A binder for this site on the ribonuclease P protein component of Poribacteria bacterium faces a mixed chemical problem. Aromatic and aliphatic side chains, which favor burial, lie among lysines and arginines, which need water or polar partners. The binder here is a nanobody, numbered sequentially like the target and not by an antibody scheme. All structures and outcomes are computed, and none has been checked by experiment.

Target: MGSSGSSDFDSRDFNMAHKVHPDRLTQRWEFQRGYKKGKKYWNRHLVIYVFKQSLYSTRLGITVSKKIGNSVKRNRLKRLIRESFRLSQQQICQGYDIIAVGRSAAVGVKCQQIQASFLQLLQRAKVCRSK

Starting nanobody: QVQLQESGGGLVQAGGSLRLSCAASGSTFSIRMMGWYRQAPGKEREFVAAIDDDGNTDYADSVKGRFTISRDNAKNTVYLQMNSLKPEDTAVYYCAVLDFLIMEADYWGQGTQVTVSS

The two are predicted to dock like this:
Amino acid sequence: MGSSGSSDFDSRDFNMAHKVHPDRLTQRWEFQRGYKKGKKYWNRHLVIYVFKQSLYSTRLGITVSKKIGNSVKRNRLKRLIRESFRLSQQQICQGYDIIAVGRSAAVGVKCQQIQASFLQLLQRAKVCRSK
Amino acid sequence: QVQLQESGGGLVQAGGSLRLSCAASGSTFSIRMMGWYRQAPGKEREFVAAIDDDGNTDYADSVKGRFTISRDNAKNTVYLQMNSLKPEDTAVYYCAVLDFLIMEADYWGQGTQVTVSS
């Protein structure tokens, strides 16, 4: 039987190791821990809770209350916050859980303003330190 | 239910100072953040300053360096020290209690008038 030169299996491991969405909080207790034990930073648009977990890459959870808008407005704001995290990734230290909470003043705000607000809070929280 | 009572407003000449107070009463055990907003005639209500239960503060750019918010937790009272007042500071000033988790205003005071003459 002929040997197979099928190394067509891409080294999916190096691709897969980066795409398992390890950057998202998924469980209720993780959110509760962030709210109760995390350090709070806030501005006009956002609140963030920053908890040092030191076990995983830095992860993002997002909360947008029904008090600030309908599902369309809330989902848009969630998308803007998630994009702001993605764009800031080069500056973000690993080992933190970050919960971002949208405030009513963030509804209808342009992407660039949300991104600037998010980065401001990351800098105040010193989440950009490499150690 | 929370009740907010502002005081300290009035008429003052430009360059002068005023100190506003806001006392909270009622179900105050859950108050974690309070702030000041203002509304000039024909304008929308705008943020002025806020303080949380850890003493962290934030200010609108237009008042930074001139206004100071402070808090006396024992009295459930917040203060706004307004220095170097300008005619543009003329407004009704409102005290507010903000929700702890999302930091949105839940309760408002009745407002106190501040008038700064040239």

Each step alters the incumbent, the best design so far, and is judged against it.

## Step 1: D52Y/E104R

In CDR2, Asp52 forms a salt bridge with target Lys40 and a hydrogen bond with Trp42. In CDR3, Glu104 lies against target Ile68, pairs with Arg103 and hydrogen-bonds to Ser104. Predicted affinity falls, and the variant has no reliable placement. Losing both acids, and adding an arginine beside a target arginine, probably spoils the charge match.

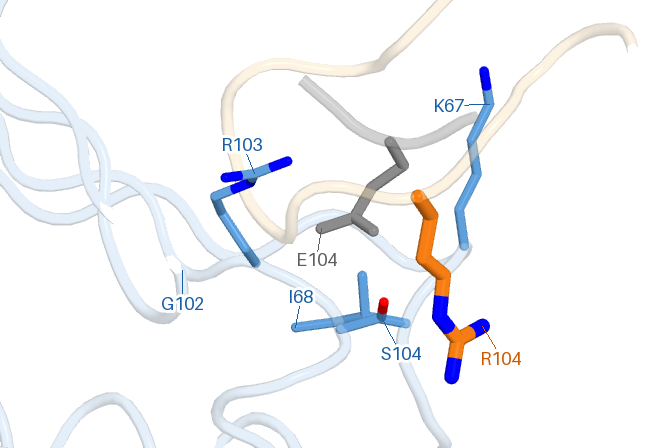
E104R overlaid on the incumbent's pose near target Ile68, Arg103 and Ser104, with the old side chain gray, the new one orange and target residues blue. Dashes in these pictures mark polar contacts in a single prediction; some don't hold up in repeat predictions, and the text doesn't count them.

## Step 2: I102E/E104S

Glu104 changes again, along with its CDR3 neighbor Ile102, which rests against target Ser65, Lys67 and Val101. The variant is expected to be a weaker binder, and its position is uncertain. An acid at 102 may not replace one at 104, where serine has much less reach.

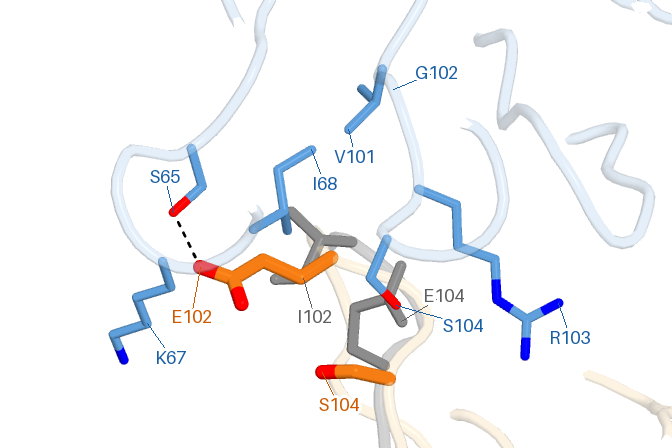
I102E/E104S beside target Ser65, Lys67, Ile68, Val101 and Arg103.

## Step 3: D53E/M103L

Asp53 in CDR2 pairs with target Lys40. Met103 in CDR3 touches target Lys40, Trp42, Val47 and Arg103, with a backbone hydrogen bond to the last. Predicted affinity is essentially unchanged, and the incumbent stays. Leu103 keeps all these contacts except Lys40, and neither Glu53 nor Asp52 holds a salt bridge to that lysine. The contacts do not explain why these losses cost so little.

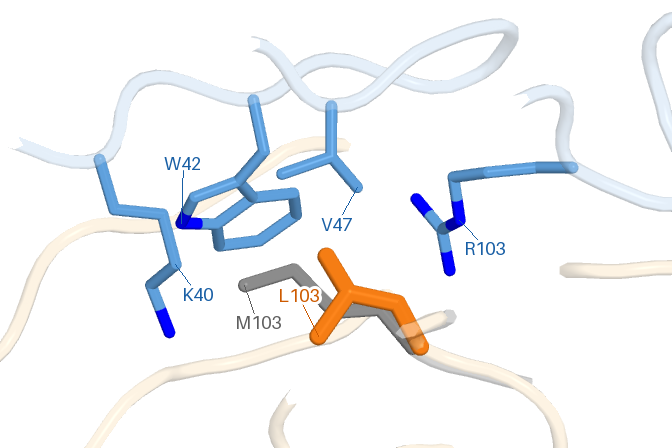
M103L among target Lys40, Trp42, Val47 and Arg103.

## Step 4: D58Y/D99G

Asp58 in CDR2 lies against target Trp42, while Asp99 in CDR3 has no lasting target contact. The pair is computed to be unfavorable, with no dependable binding geometry. Tyrosine may crowd the tryptophan, or glycine may loosen CDR3.

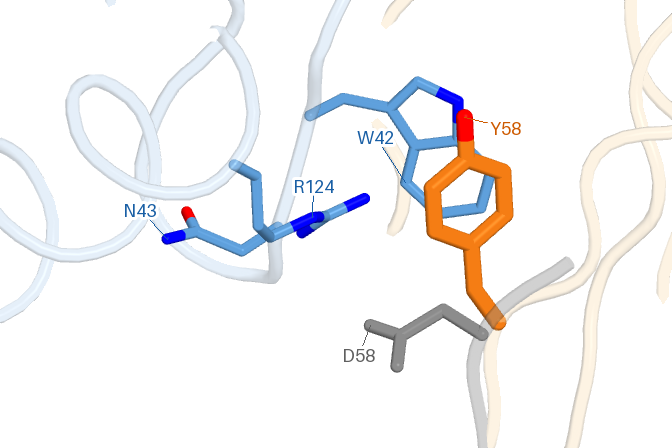
D58Y overlaid on the incumbent's pose near target Trp42, Asn43 and Arg124.

## Step 5: L101I/M103F

Leu101 in CDR3 touches target Tyr35 and hydrogen-bonds through its backbone to Tyr49. Met103 occupies the patch formed by target Lys40, Trp42, Val47 and Arg103. The variant comes out ahead in the prediction and becomes the incumbent. Both new residues keep the same partners, and binder Asp54 gains a salt bridge to target Lys40. A rigid ring may fill the patch better than flexible methionine, though branched Ile101 could equally help by steadying the loop.

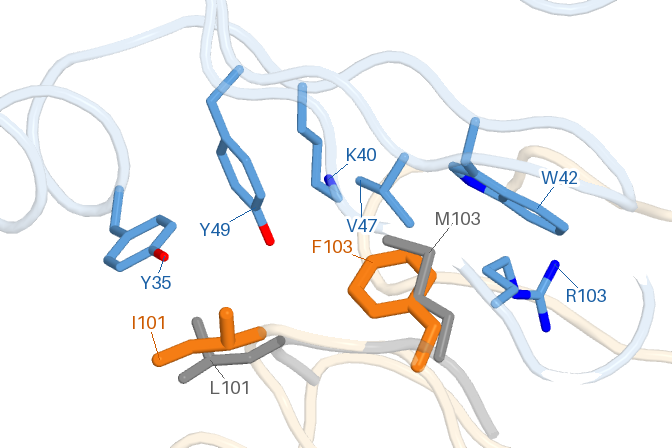
L101I/M103F against target Tyr35, Lys40, Trp42, Val47, Tyr49 and Arg103.

## Step 6: I31S/I102G

Ile31 in CDR1 makes no persistent contact, whereas Ile102 meets target Ser65, Lys67 and Val101. The prediction is about level, so neither change is kept. Gly102 trades those contacts for a backbone hydrogen bond to target Arg103, and binder Ile101 now reaches target Val101, perhaps compensating. Binder Glu104 loses its salt bridge, but binder Arg32 also escapes the like charge of target Lys40.

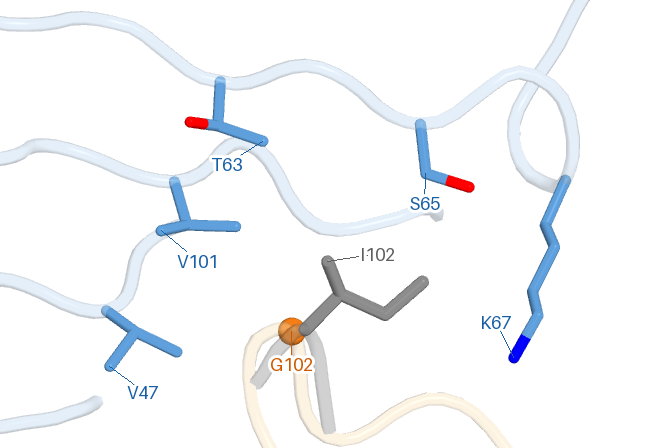
I102G near target Val47, Thr63, Ser65, Lys67 and Val101.

## Step 7: F103G/E104Y

Binder Phe103 covers the patch around target Trp42 and Val47, and Glu104 engages target Ile68, Arg103 and Ser104. Predicted affinity falls sharply, and no trustworthy complex emerges. Glycine presumably leaves the hydrophobic patch unfilled, while tyrosine cannot reproduce a carboxylate's interactions.

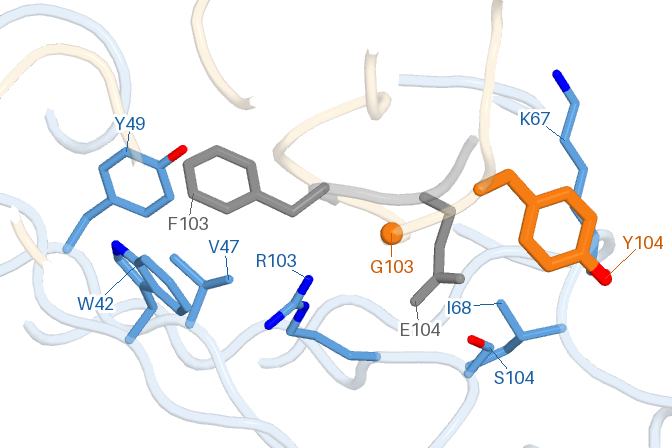
F103G/E104Y near target Trp42, Val47, Ile68, Arg103 and Ser104.

## Step 8: A50V/D99E

Ala50 in CDR2 touches target Trp42, and Asp99 has no steady partner on the target. The variant is expected to be a much stronger binder and takes over as the incumbent. Val50 still meets Trp42, plausibly filling more space against the ring. Glu99 makes no stable target contact, so any contribution is likely indirect.

Elsewhere, binder Arg32 gains a hydrogen bond to target Tyr49 and sheds its charge conflict with Lys40. The predicted gain comes even though binder Glu104 loses its salt bridge and framework Lys64 approaches the like-charged target Arg44.

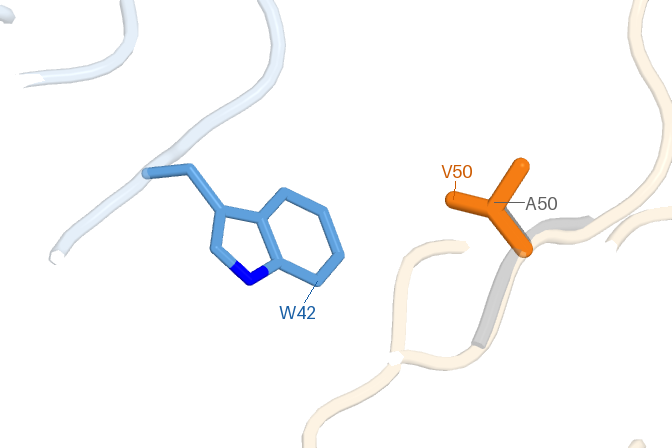
A50V against target Trp42.

## Step 9: I101P/F103M

Binder Ile101 contacts target Tyr35 and Tyr49, while Phe103 lies against target Lys40, Trp42 and Val47. This variant comes out behind in the prediction. Met103 keeps those partners, and Pro101 touches both tyrosines. However, binder Arg32 loses its hydrogen bonds to target Tyr49 and the Tyr35 backbone, and again sits near the positive charge of Lys40. The cost may lie in that rearrangement or in a poorer fit by methionine.

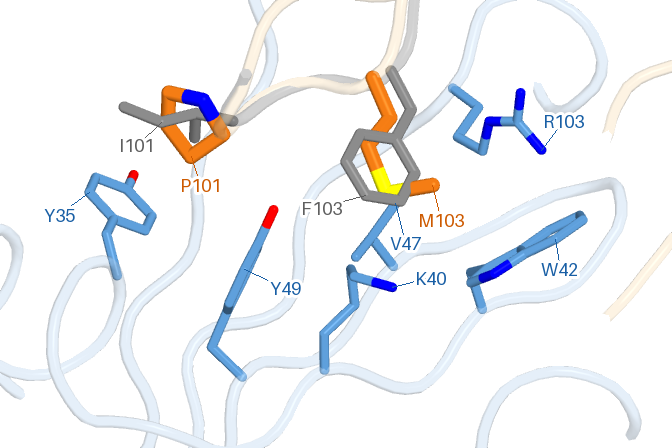
I101P/F103M beside target Tyr35, Lys40, Trp42, Val47 and Tyr49.

## Step 10: D53E/D58Y

Binder Asp53 pairs with target Lys40. Asp58 touches target Trp42 and, in this incumbent, forms a salt bridge with Arg44. The changes are computed to be strongly unfavorable, and the pose is unresolved. D53E was tolerated in step 3, whereas D58Y also featured in the setback of step 4. Suspicion therefore falls on replacing the small acid at 58 with a ring.

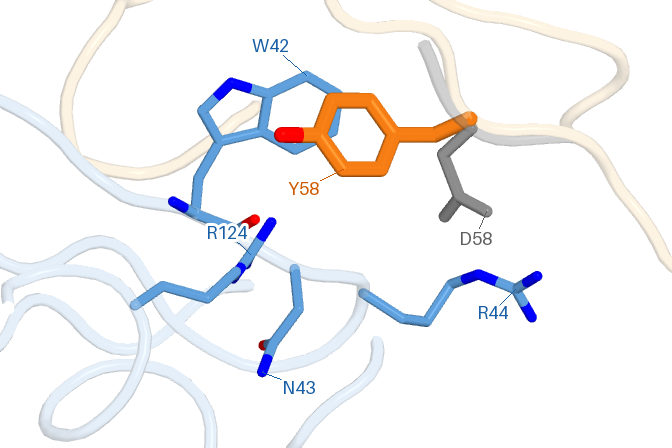
D58Y overlaid on the incumbent's pose near target Trp42 and Arg44.

## Step 11: D52W/D54W

Both CDR2 aspartates form salt bridges with target Lys40, and Asp52 also touches and hydrogen-bonds to Trp42. Predicted affinity falls steeply, leaving no credible docked arrangement. The tryptophans remove two of the lysine's charge partners and are probably too bulky for this loop.

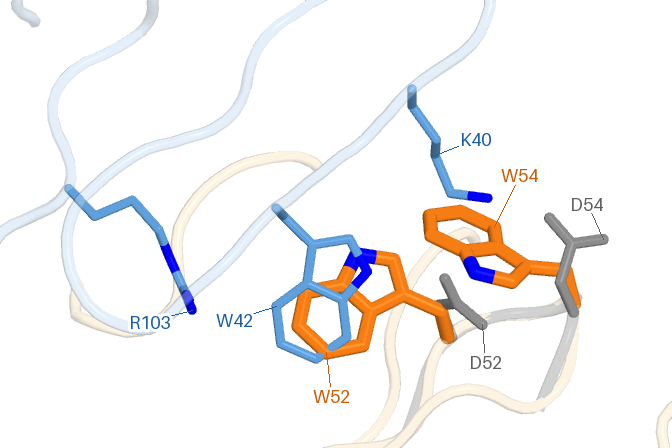
D52W/D54W overlaid on the incumbent's pose near target Lys40, Trp42 and Arg103.

## Step 12: M33W/N56V

Met33 in CDR1 and Asn56 in CDR2 both rest against target Trp42. A much weaker binder is expected, and its orientation is unclear. The space around the target's ring may not admit another tryptophan, or valine may disturb the CDR2 turn.

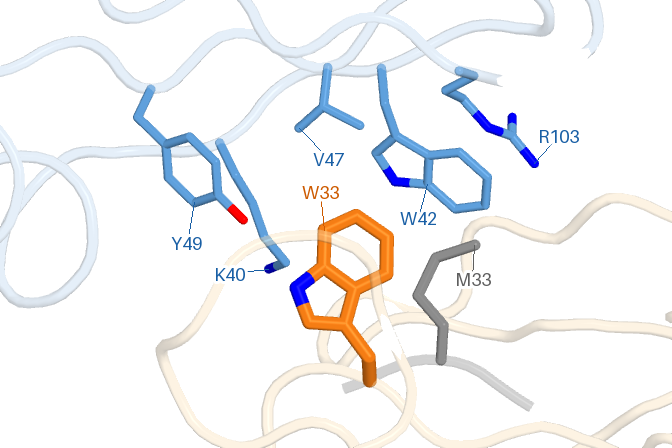
M33W near target Lys40, Trp42, Val47 and Tyr49.

## Step 13: F103L/E104N

Binder Phe103 sits on target Lys40, Trp42 and Val47. Glu104 touches target Ile68 and Arg103 and hydrogen-bonds to both the side chain and backbone of Ser104. The variant comes out far behind in the prediction. Leu103 retains its partners, but the shorter Asn104 keeps only the bond to the Ser104 backbone. Binder Asp54 also loses its salt bridge to target Lys40, and Arg32 its bond to target Tyr49. Since leucine was tolerated in step 3, the lost reach and charge at 104 are the likelier cause, although that comparison was with methionine.

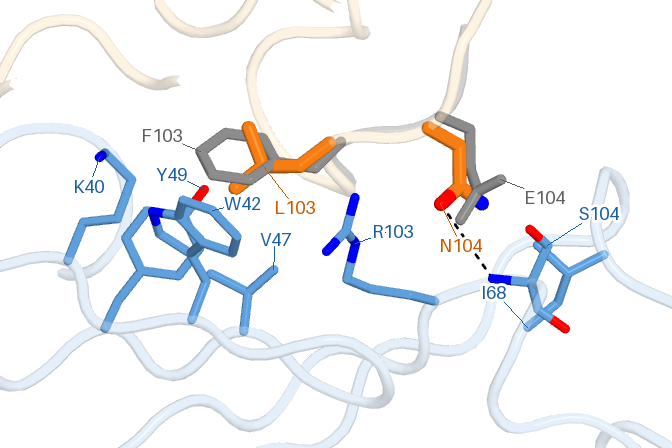
F103L/E104N among target Trp42, Val47, Ile68, Arg103 and Ser104.

## Step 14: V50R/D58G

Binder Val50 and Asp58 both contact target Trp42, and Asp58 also pairs with Arg44. Predicted affinity falls a long way, and the nanobody cannot be placed with assurance. A long cation probably fits poorly in the space valine fills, and glycine offers the target arginine no countercharge.

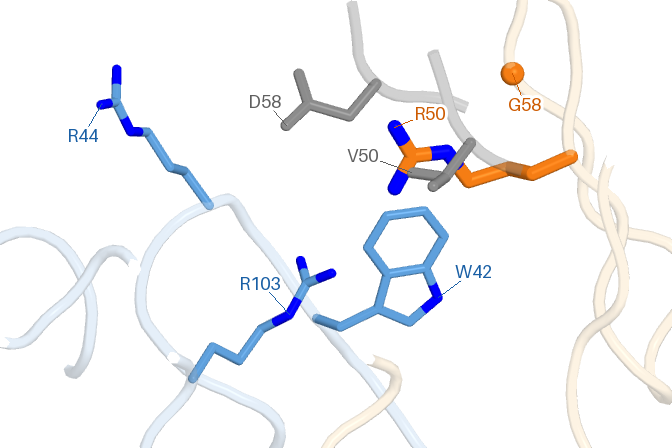
V50R/D58G near target Trp42, Arg44 and Arg103.

## Step 15: D53T/E104Y

Binder Asp53 bridges to target Lys40, while Glu104 meets target Ile68, Arg103 and Ser104. The combination is computed to be highly unfavorable and yields no convincing pose. As in step 7, tyrosine may disrupt the hydrogen bonds at 104, and threonine removes a second acid from a basic site.

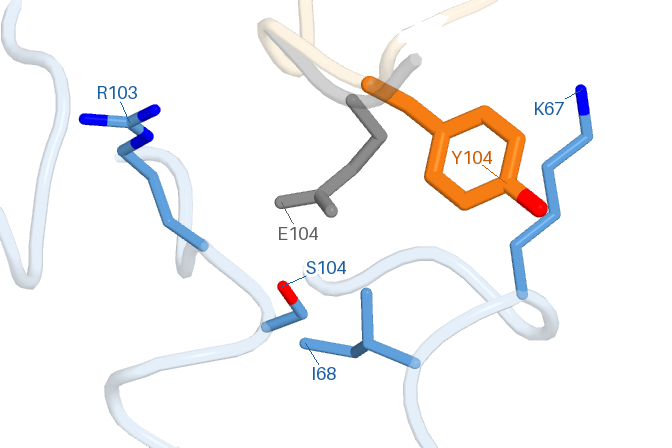
E104Y beside target Lys67, Ile68, Arg103 and Ser104.

## Step 16: D52S/N56F

Binder Asp52 engages both target Lys40 and Trp42, and Asn56 borders the same tryptophan. The variant is expected to be a far weaker binder, with its binding mode undetermined. Serine is small, so bulk at 52 cannot be the explanation here. The missing carboxylate, or crowding by Phe56, is more plausible.

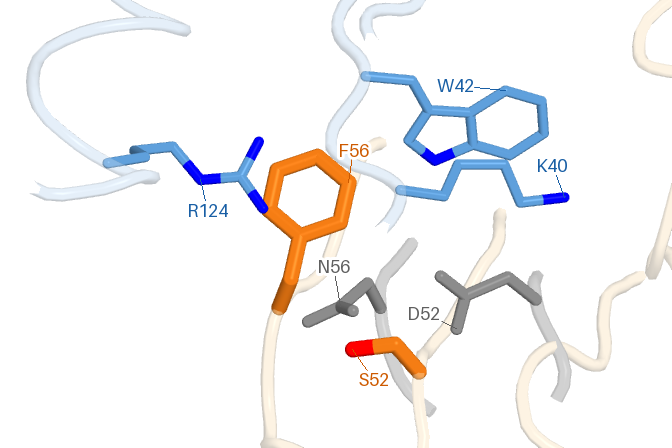
D52S/N56F near target Lys40, Trp42 and Arg124.

## What the site asks of a binder

The best design is the incumbent from step 8, carrying A50V/D99E/L101I/M103F. It has a confidently modelled interface and is predicted to bind far more strongly than the starting nanobody.

Final nanobody: QVQLQESGGGLVQAGGSLRLSCAASGSTFSIRMMGWYRQAPGKEREFVAVIDDDGNTDYADSVKGRFTISRDNAKNTVYLQMNSLKPEDTAVYYCAVLEFIIFEADYWGQGTQVTVSS

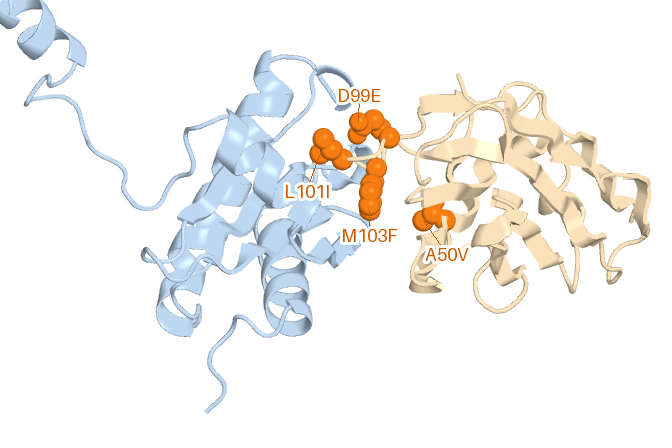
The whole final complex, with the target pale blue, the binder pale orange and side chains that differ from the start as orange spheres.

The predictions favor close hydrophobic packing around target Trp42, supplied by the binder's Met33, Val50 and Phe103. In CDR3, they favor Ile101 against target Tyr35 and backbone hydrogen bonds to target Tyr49 and Arg103. Binder Arg32 adds hydrogen bonds to the two target tyrosines, while position 102 appears able to do without its side chain.

Around this core, the predictions favor acids. Binder Asp52, Asp53 and Asp54 face target Lys40, Asp58 faces target Arg44, and Asp106, never varied, faces target Lys67. Binder Glu104 seems to matter for its reach and its hydrogen bonds to target Ser104, even without a salt bridge. Every variant that replaces Asp52, Asp58 or Glu104 comes out behind in the prediction.

The features to avoid are added positive charge, large rings at binder positions 33, 52, 54, 56, 58 or 104, and an empty patch at 103. Because all changes come in pairs, these preferences remain inferences, but together they point to modest hydrophobic refinement within an intact acidic rim.